# Recognizing a Helical Face of a Hemerythrin-like Protein

The target is a hemerythrin-like domain-containing protein from Sphingopyxis, and the binder is a 74-residue helical minibinder.

Target sequence: MPFVHEMRRLRAEHAELARLSRQLADLLEASAAPPSTEIEPIRAQLRDTLTRHLKCEDWALYPRLRAAGETDAARLARDFADAMGHVADDYDAYDRRWPPARVAAEWPAFRAESRAMLAALDERMERENRELYPLVDRLAEQGLQPSR

Starting binder: MSYLPREERQRRHIEDLVAITSGFLEKAAPKRPEAAERILRRVERASRNPDGEEAIRALWRLYREGRRLLEASQ

A model of the two together, with the target as the first chain:
Amino acid sequence: MPFVHEMRRLRAEHAELARLSRQLADLLEASAAPPSTEIEPIRAQLRDTLTRHLKCEDWALYPRLRAAGETDAARLARDFADAMGHVADDYDAYDRRWPPARVAAEWPAFRAESRAMLAALDERMERENRELYPLVDRLAEQGLQPSR
Amino acid sequence: MSYLPREERQRRHIEDLVAITSGFLEKAAPKRPEAAERILRRVERASRNPDGEEAIRALWRLYREGRRLLEASQ
């Protein structure tokens, strides 16, 4: 039961991040910087959603996986947290290096770095959806069956 | 874009990380030439790794090193 609610939330956050990533990627196709009123709200939502997503994983998902003992799921969750912790910090640093005036002045460089950052986020969400979240679902379905 | 072969997506990601990190290193090199050169050699080595996932993981670490070097040189 508890995993069902948390996993719905985490998957919904992935969907939100994917939509925001697409919106920013579409703006990056422009040959010149769009007005900051078009870009900055999307950037703020990406920053806020990613921060919220990582906190939700740390507070809801990982303690429950670790409470299930030393399983493959617990090991994968630790590896995943290491990977996501760096992505959150990398995104934050990238985002701070690009205030609106610099985005306007150095549009091609902002496009290139933003595309790389979005690709990293998309790849991580894809791996979470494909590798981690189904494993969590299977553990919840199986309950307390010990793995060999 | 989402239907591109995984290998092509990885190759493009690798190329982007190399270009971005090399840009950090060029800007840092006047003040920190030896450190910039050491990181650049590691970037070149990582970009040649035939395992694309391993290459990308290494290049993100090098991206962070290059960014921090640039910040320390400003």
């Amino acid at each position: 039961m508890p995993f069902v609610h948390e996993m719905r939330r985490l998957r919904a956050e992935h969907a939100e991040l994917a939509r925001l990533s697409r919106q920013l990627a579409d703006l990056l196709e422009a040959s010149a910087a769009p007005p900051s009123t078009e870009i900055e709200p999307i950037r703020a939502q990406l920053r806020d959603t990613l921060t919220r997503h990582l906190k939700c994983e740390d507070w809801a998902l990982y303690p429950r996986l670790r409470a299930a003992g030393e399983t493959d799921a617990a090991r994968l969750a630790r590896d995943f947290a290491d990977a996501m912790g760096h992505v959150a910090d990398d995104y934050d640093a990238y985002d701070r290096r690009w205030p609106p005036a610099r985005v306007a002045a150095e549009w091609p460089a902002f496009r290139a770095e933003s595309r790389a950052m979005l690709a990293a986020l998309d790849e991580r969400m894809e791996r979470e959806n494909r590798e981690l979240y189904p494993l969590v679902d299977r553990l919840a379905e199986q309950g307390l069956q010990p793995s060999r | 874009m989402s239907y591109l072969p995984r290998e092509e997506r990885q190759r493009r990601h690798i190329e982007d990380l190399v270009a971005i990190t090399s840009g950090f290193l060029e800007k840092a090199a006047p003040k920190r030439p030896e450190a910039a050169e050491r990181i650049l050699r590691r970037v070149e080595r990582a970009s040649r790794n035939p395992d694309g996932e391993e290459a990308i993981r290494a290049l993100w670490r090098l991206y962070r090193e290059g960014r921090r070097l640039l910040e320390a040189s400003q």

The structures described here are computed, not measured, and every reported effect rests on how a predictive model rates the interface.

The starting design meets the target with its first and third helices. On helix 1, H13 rests against the target's A116 and A119, I20 against A112 and E113, and F24 against R97. On helix 3, W60 covers the target's A116, M117 and A120, Y63 hydrogen-bonds to R97 and E113, and R64 and R67 form salt bridges with D90. Like charges also meet: the binder's K27, E53 and R57 lie near the target's R102, E123 and R127, respectively.

Substitutions always refer to the binder. Each mutant is made from, and compared with, the parent sequence, meaning the best design up to that point.

## 1. H13V and F24E

Following H13V and F24E, the target is predicted to be bound far worse than by the parent sequence. The mutant cannot be placed reliably, so its contacts are unknown. Valine shortens the side chain that reaches the target's A116 and A119, while glutamate replaces the ring lying against R97. A nearby arginine is apparently no guarantee that an acid will help, although either substitution could be responsible.

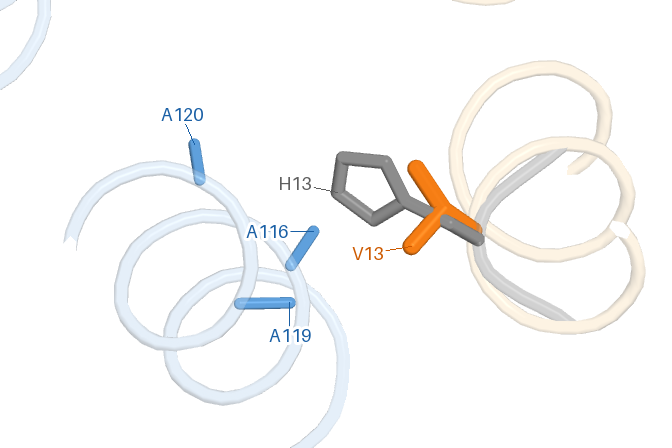
H13V, laid onto the parent's pose near the target's A116, A119 and A120, with the old side chain gray, the new one orange and target residues blue. Here and below, any dashes link polar atoms that lie close in one sampled model; the text goes by what most predictions agree on, which may be fewer bonds.

## 2. F24R and K27N

In the calculation, F24R with K27N appears to compromise binding severely, and no dependable pose emerges. Asparagine removes a positive charge near the target's R102, but arginine introduces another where phenylalanine meets R97. The new repulsion, or the loss of the ring, may outweigh any relief.

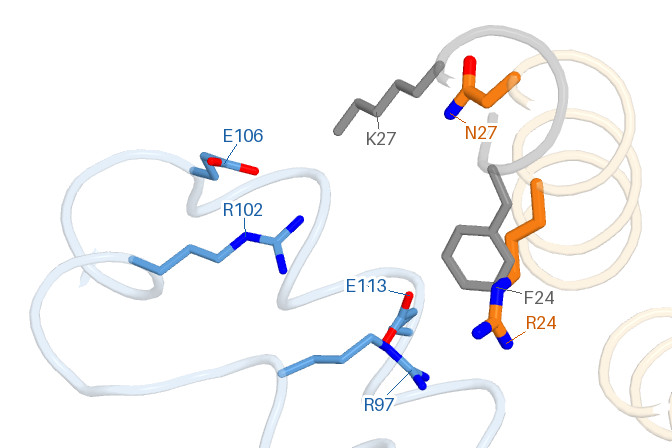
F24R and K27N with the target's R97, R102, E106 and E113.

## 3. S2L and E53R

The pairing of S2L and E53R merits a look because it is predicted to improve binding. Position 2, in a loop, makes no lasting contact as either serine or leucine. On helix 3, R53 exchanges the glutamate's proximity to the target's E123 for a salt bridge with E131, though it also approaches the positive R127 and R130. The charge reversal is a plausible source of the gain, but is not tested alone. Both substitutions enter the parent sequence.

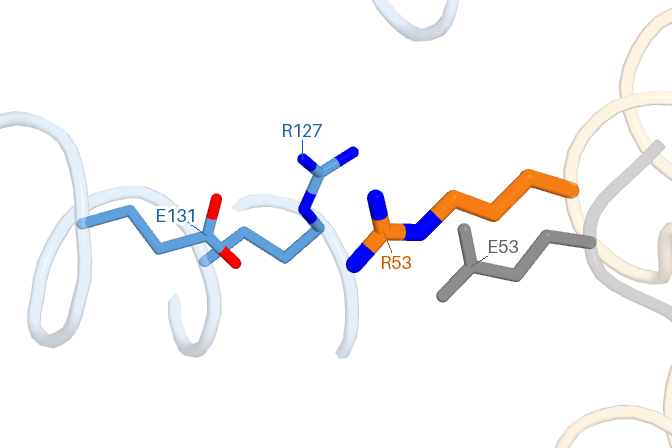
E53R beside the target's R127 and E131.

## 4. R9L and H13N

With R9L and H13N, predicted binding falls far below that of the parent sequence, and the binder's placement becomes uncertain. In the parent, these neighbors on helix 1 both engage the target: R9 forms a salt bridge with E126, and H13 touches A119. Leucine cannot pair with a carboxylate, and asparagine has less reach than histidine, so both contacts may suffer.

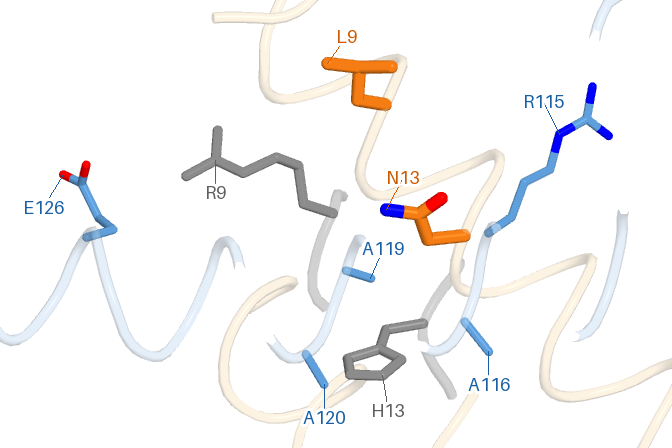
R9L and H13N with the target's A116, A119, A120 and E126.

## 5. R9Y

By computation, R9Y alone appears to weaken binding greatly, leaving no trustworthy pose. Tyrosine is large and can donate a hydrogen bond, but it has no positive charge to offer the target's E126. The salt bridge therefore seems important, and its loss could also account for the preceding mutant.

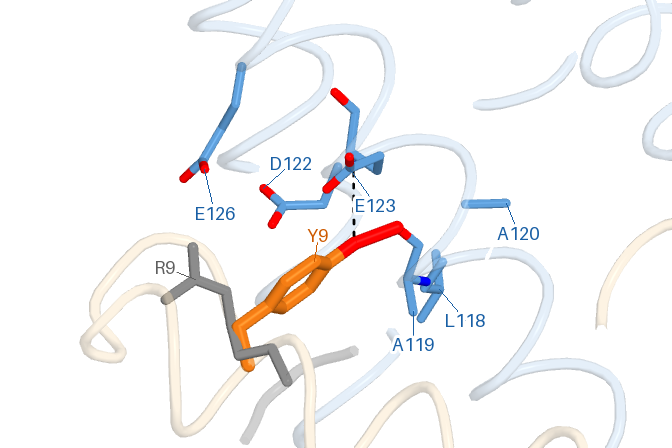
R9Y near the target's D122, E123 and E126.

## 6. F24L and R67Q

F24L with R67Q is of interest because it sharply impairs predicted binding. The model finds no convincing arrangement. Both original side chains lie against the target's R97, one from each contacting helix, and R67 also pairs with D90. Leucine gives up the flat ring and glutamine the charge; their separate costs cannot be resolved.

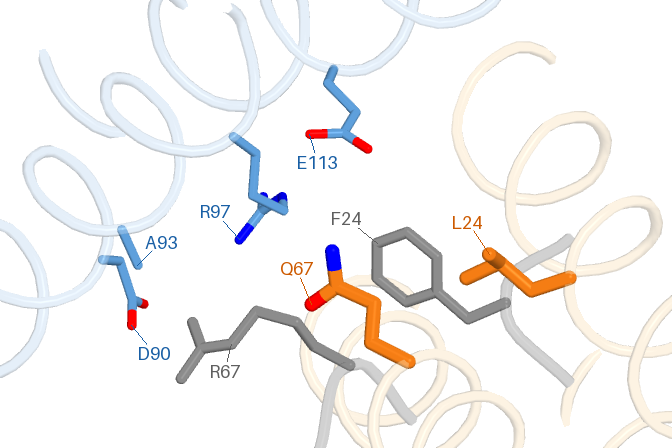
F24L and R67Q with the target's D90, A93, R97 and E113.

## 7. R53M and R64E

After R53M and R64E, the target is expected to be held far less well than by the parent sequence, with no well-defined pose. Methionine forfeits the salt bridge to the target's E131. The change at 64 is chemically harsher: an arginine that hydrogen-bonds to the target's H86 and pairs with D90 becomes an acid that would be expected to repel D90.

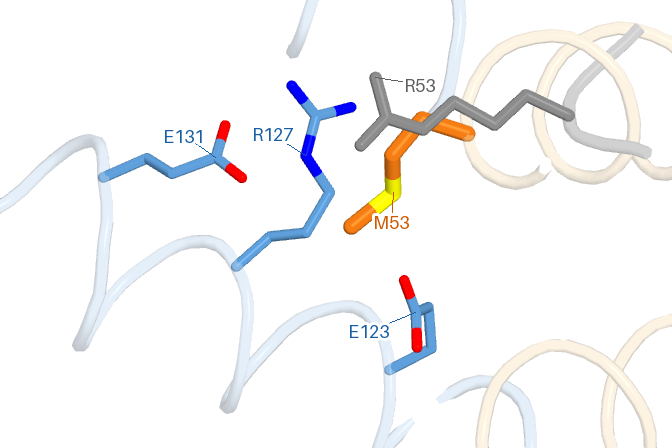
R53M near the target's E123, R127 and E131.

## 8. W60N

According to the model, W60N appears to damage binding badly, and the complex loses its reliable geometry. The parent's tryptophan spans the target's H86, A116, M117 and A120. Alanines leave room on a helix surface for a broad ring to settle, and a small, polar asparagine probably leaves that patch uncovered. This single substitution points to W60 as an anchor.

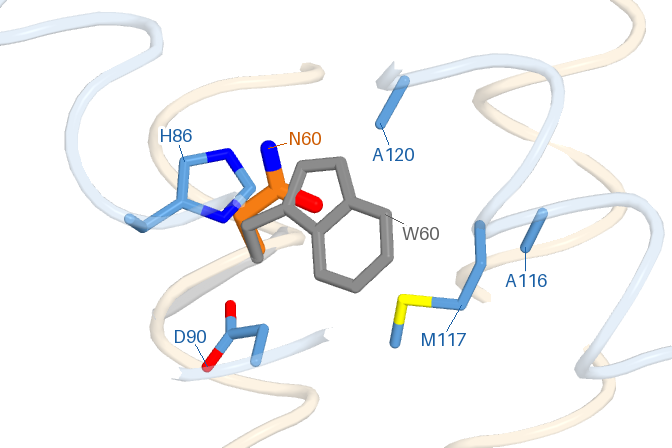
W60N, laid onto the parent's pose, with the target's H86, A116, M117 and A120.

## 9. L17F and R53K

L17F with R53K deserves attention because it greatly reduces predicted binding. No pose is credible enough to inspect. L17 only grazes the target's A116, yet a rigid phenyl ring may crowd the space between the helices. Lysine keeps the charge that pairs with the target's E131, with a shorter reach. The parent's contacts do not readily explain so large a loss.

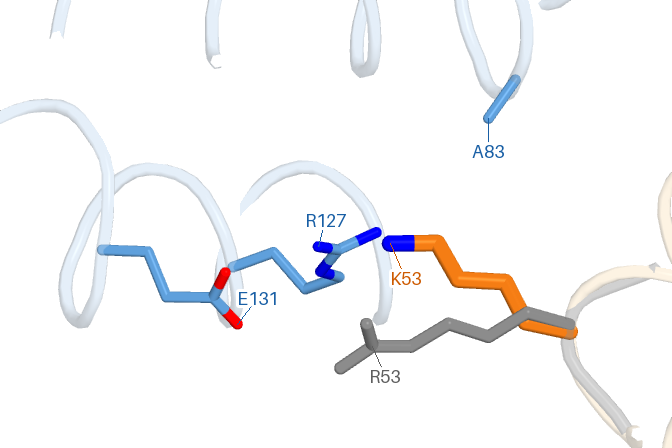
R53K, laid onto the parent's pose, with the target's A83, R127 and E131.

## 10. W60T and R67E

Following W60T and R67E, modelled binding is far poorer than for the parent sequence, and the binder has no settled position. Threonine, like asparagine, is probably too small to cover the target's A116, M117 and A120. Glutamate at 67 also turns a salt bridge with D90 into a likely repulsion, although losing the tryptophan may be enough by itself.

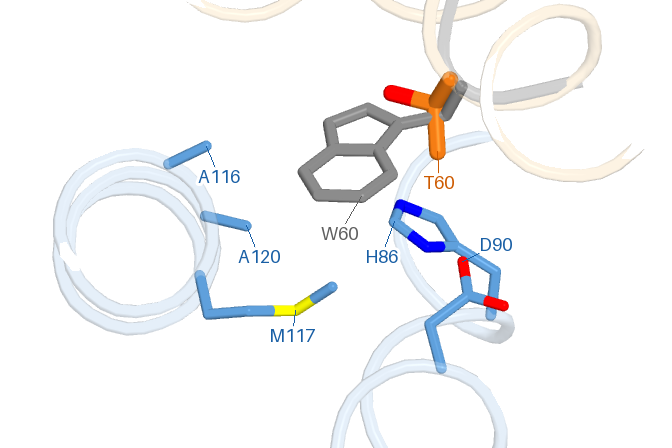
W60T, laid onto the parent's pose, with the target's H86, A116, M117 and A120.

## 11. H13Q and R53E

In the prediction, H13Q with R53E appears to be about neutral. Glutamine preserves the histidine's contact with the target's A119, perhaps because it reaches farther than valine or asparagine. The restored E53 has no persistent partner. The bridge to the target's E131 is thus dispensable here, unless Q13 compensates, which cautions against crediting R53 alone for the gain in mutant 3. The parent sequence is retained.

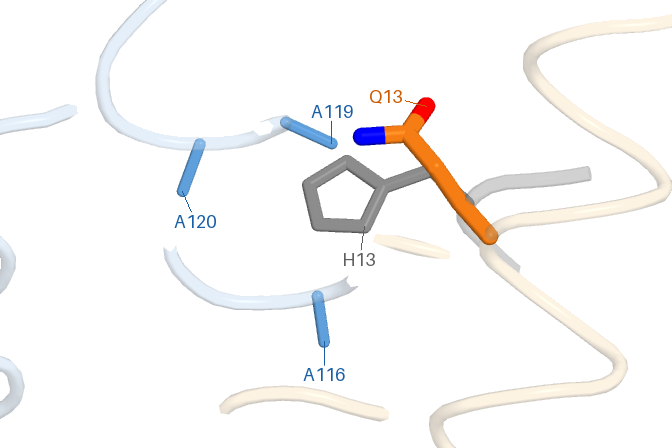
H13Q with the target's A116, A119 and A120.

## 12. A19E and I20A

The combination of A19E and I20A is notable because it improves predicted binding. On helix 1, E19 now reaches the target's A112, while A20 keeps the isoleucine's contacts with A112 and E113. Other binder residues adjust: D16 comes against the target's R115 and A116, and F24 against E113, while Y63 stops packing against E113. A smaller side chain at 20 may let the helix sit closer, though E19 may also contribute. Both substitutions are carried forward.

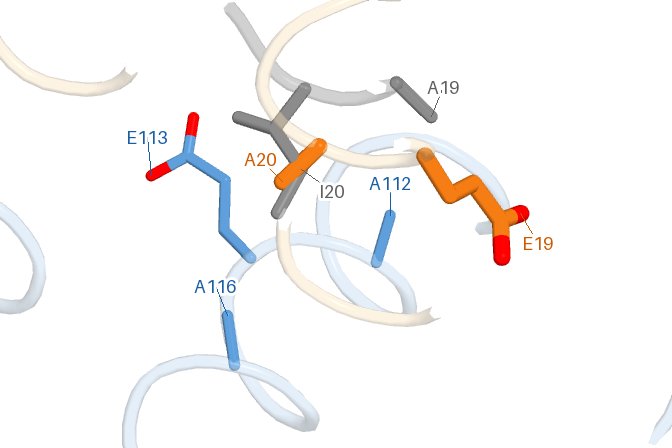
A19E and I20A with the target's A112, E113 and A116.

## 13. A20E and R64N

With A20E and R64N in place, the target is predicted to be bound much more weakly than by the parent sequence, and the pose is unresolved. Glutamate at 20 would put bulk and negative charge beside the target's E113. Asparagine at 64 removes a salt bridge to D90. Either could be costly.

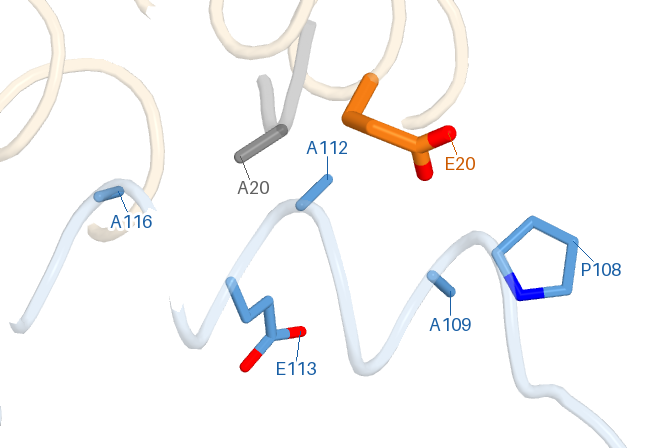
A20E near the target's A109, A112, E113 and A116.

## 14. D16A

As computed, D16A appears to strengthen binding. Alanine touches the target's R115 and A116 just as aspartate does, and elsewhere the binder's R6 is no longer close to the like-charged R130. The aspartate makes no salt bridge with R115, so it may pay for shedding water with little return. Alanine avoids that cost and also favors a helix. D16A joins the parent sequence.

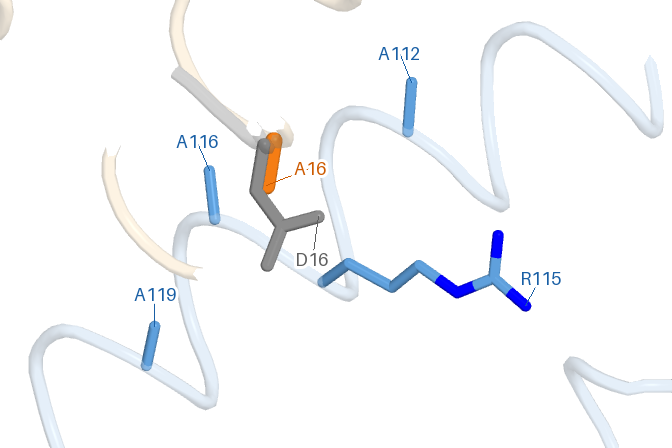
D16A with the target's A112, R115, A116 and A119.

## 15. R53Q and Y63E

R53Q with Y63E is worth examining because it lowers predicted binding drastically, leaving the binder's position in doubt. Glutamine cannot keep the salt bridge to the target's E131, but mutant 11 tolerates losing it. Suspicion therefore falls more on position 63, where tyrosine hydrogen-bonds to the target's R97 and E113 and leans on M117. Glutamate lacks the ring and brings a like charge toward E113.

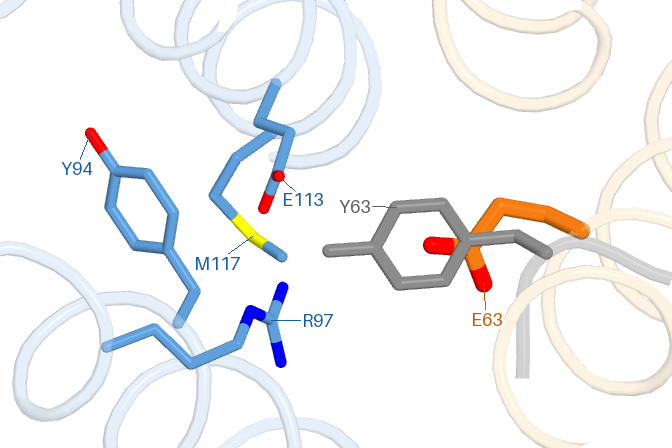
Y63E with the target's Y94, R97, E113 and M117.

## 16. E19R and F24L

Following E19R and F24L, predicted binding is worse than for the parent sequence, although a pose survives. R19 gives up contact with the target's A112 and sits near the like-charged R115. L24 only brushes the target's E113, and A20 loses contact with that residue. The binder's R9 gains a salt bridge to D122 and H13 a contact with E123, but these apparently do not compensate. The parent sequence stands.

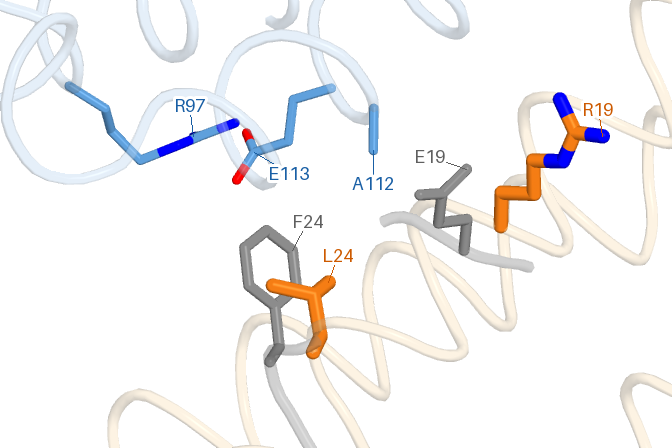
E19R and F24L with the target's R97, A112 and E113.

## What the target asks of a binder

The best design is mutant 14, which carries S2L, D16A, A19E, I20A and E53R. It is predicted to bind far better than the starting design, with a confidently modelled interface.

Final binder: MLYLPREERQRRHIEALVEATSGFLEKAAPKRPEAAERILRRVERASRNPDGREAIRALWRLYREGRRLLEASQ

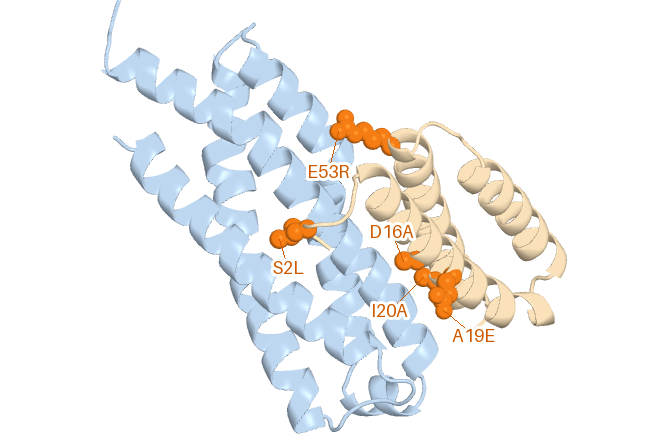
The final complex, with the target pale blue, the binder pale orange and side chains that differ from the start as orange spheres.

The predictions favor close packing over the target's alanine-rich stretch from A112 to A120. Helix 3 supplies a broad aromatic anchor, W60, and helix 1 supplies small side chains, A16 and A20, with L17 beside them. The evidence is most direct at 60 and 16, each tested alone. Position 13 accepts histidine or glutamine against the target's A119.

Around this patch, the predictions favor arginine at 9 for the target's E126 and, on evidence from paired substitutions, arginine at 64 for D90, tyrosine at 63 for R97 and E113, and phenylalanine at 24 against E113. The best design also keeps R67 against the target's R97, E19 against A112 and K27 paired with E106. R53 pairs with the target's E131 but seems less essential.

The changes to avoid, on these predictions, are shrinking W60, removing the charge at 9 and returning aspartate to 16. Mutants that place acids near the target's D90 or E113, a positive charge near R115, or extra bulk at 17 also fare poorly, though each carries a second substitution that may share the blame.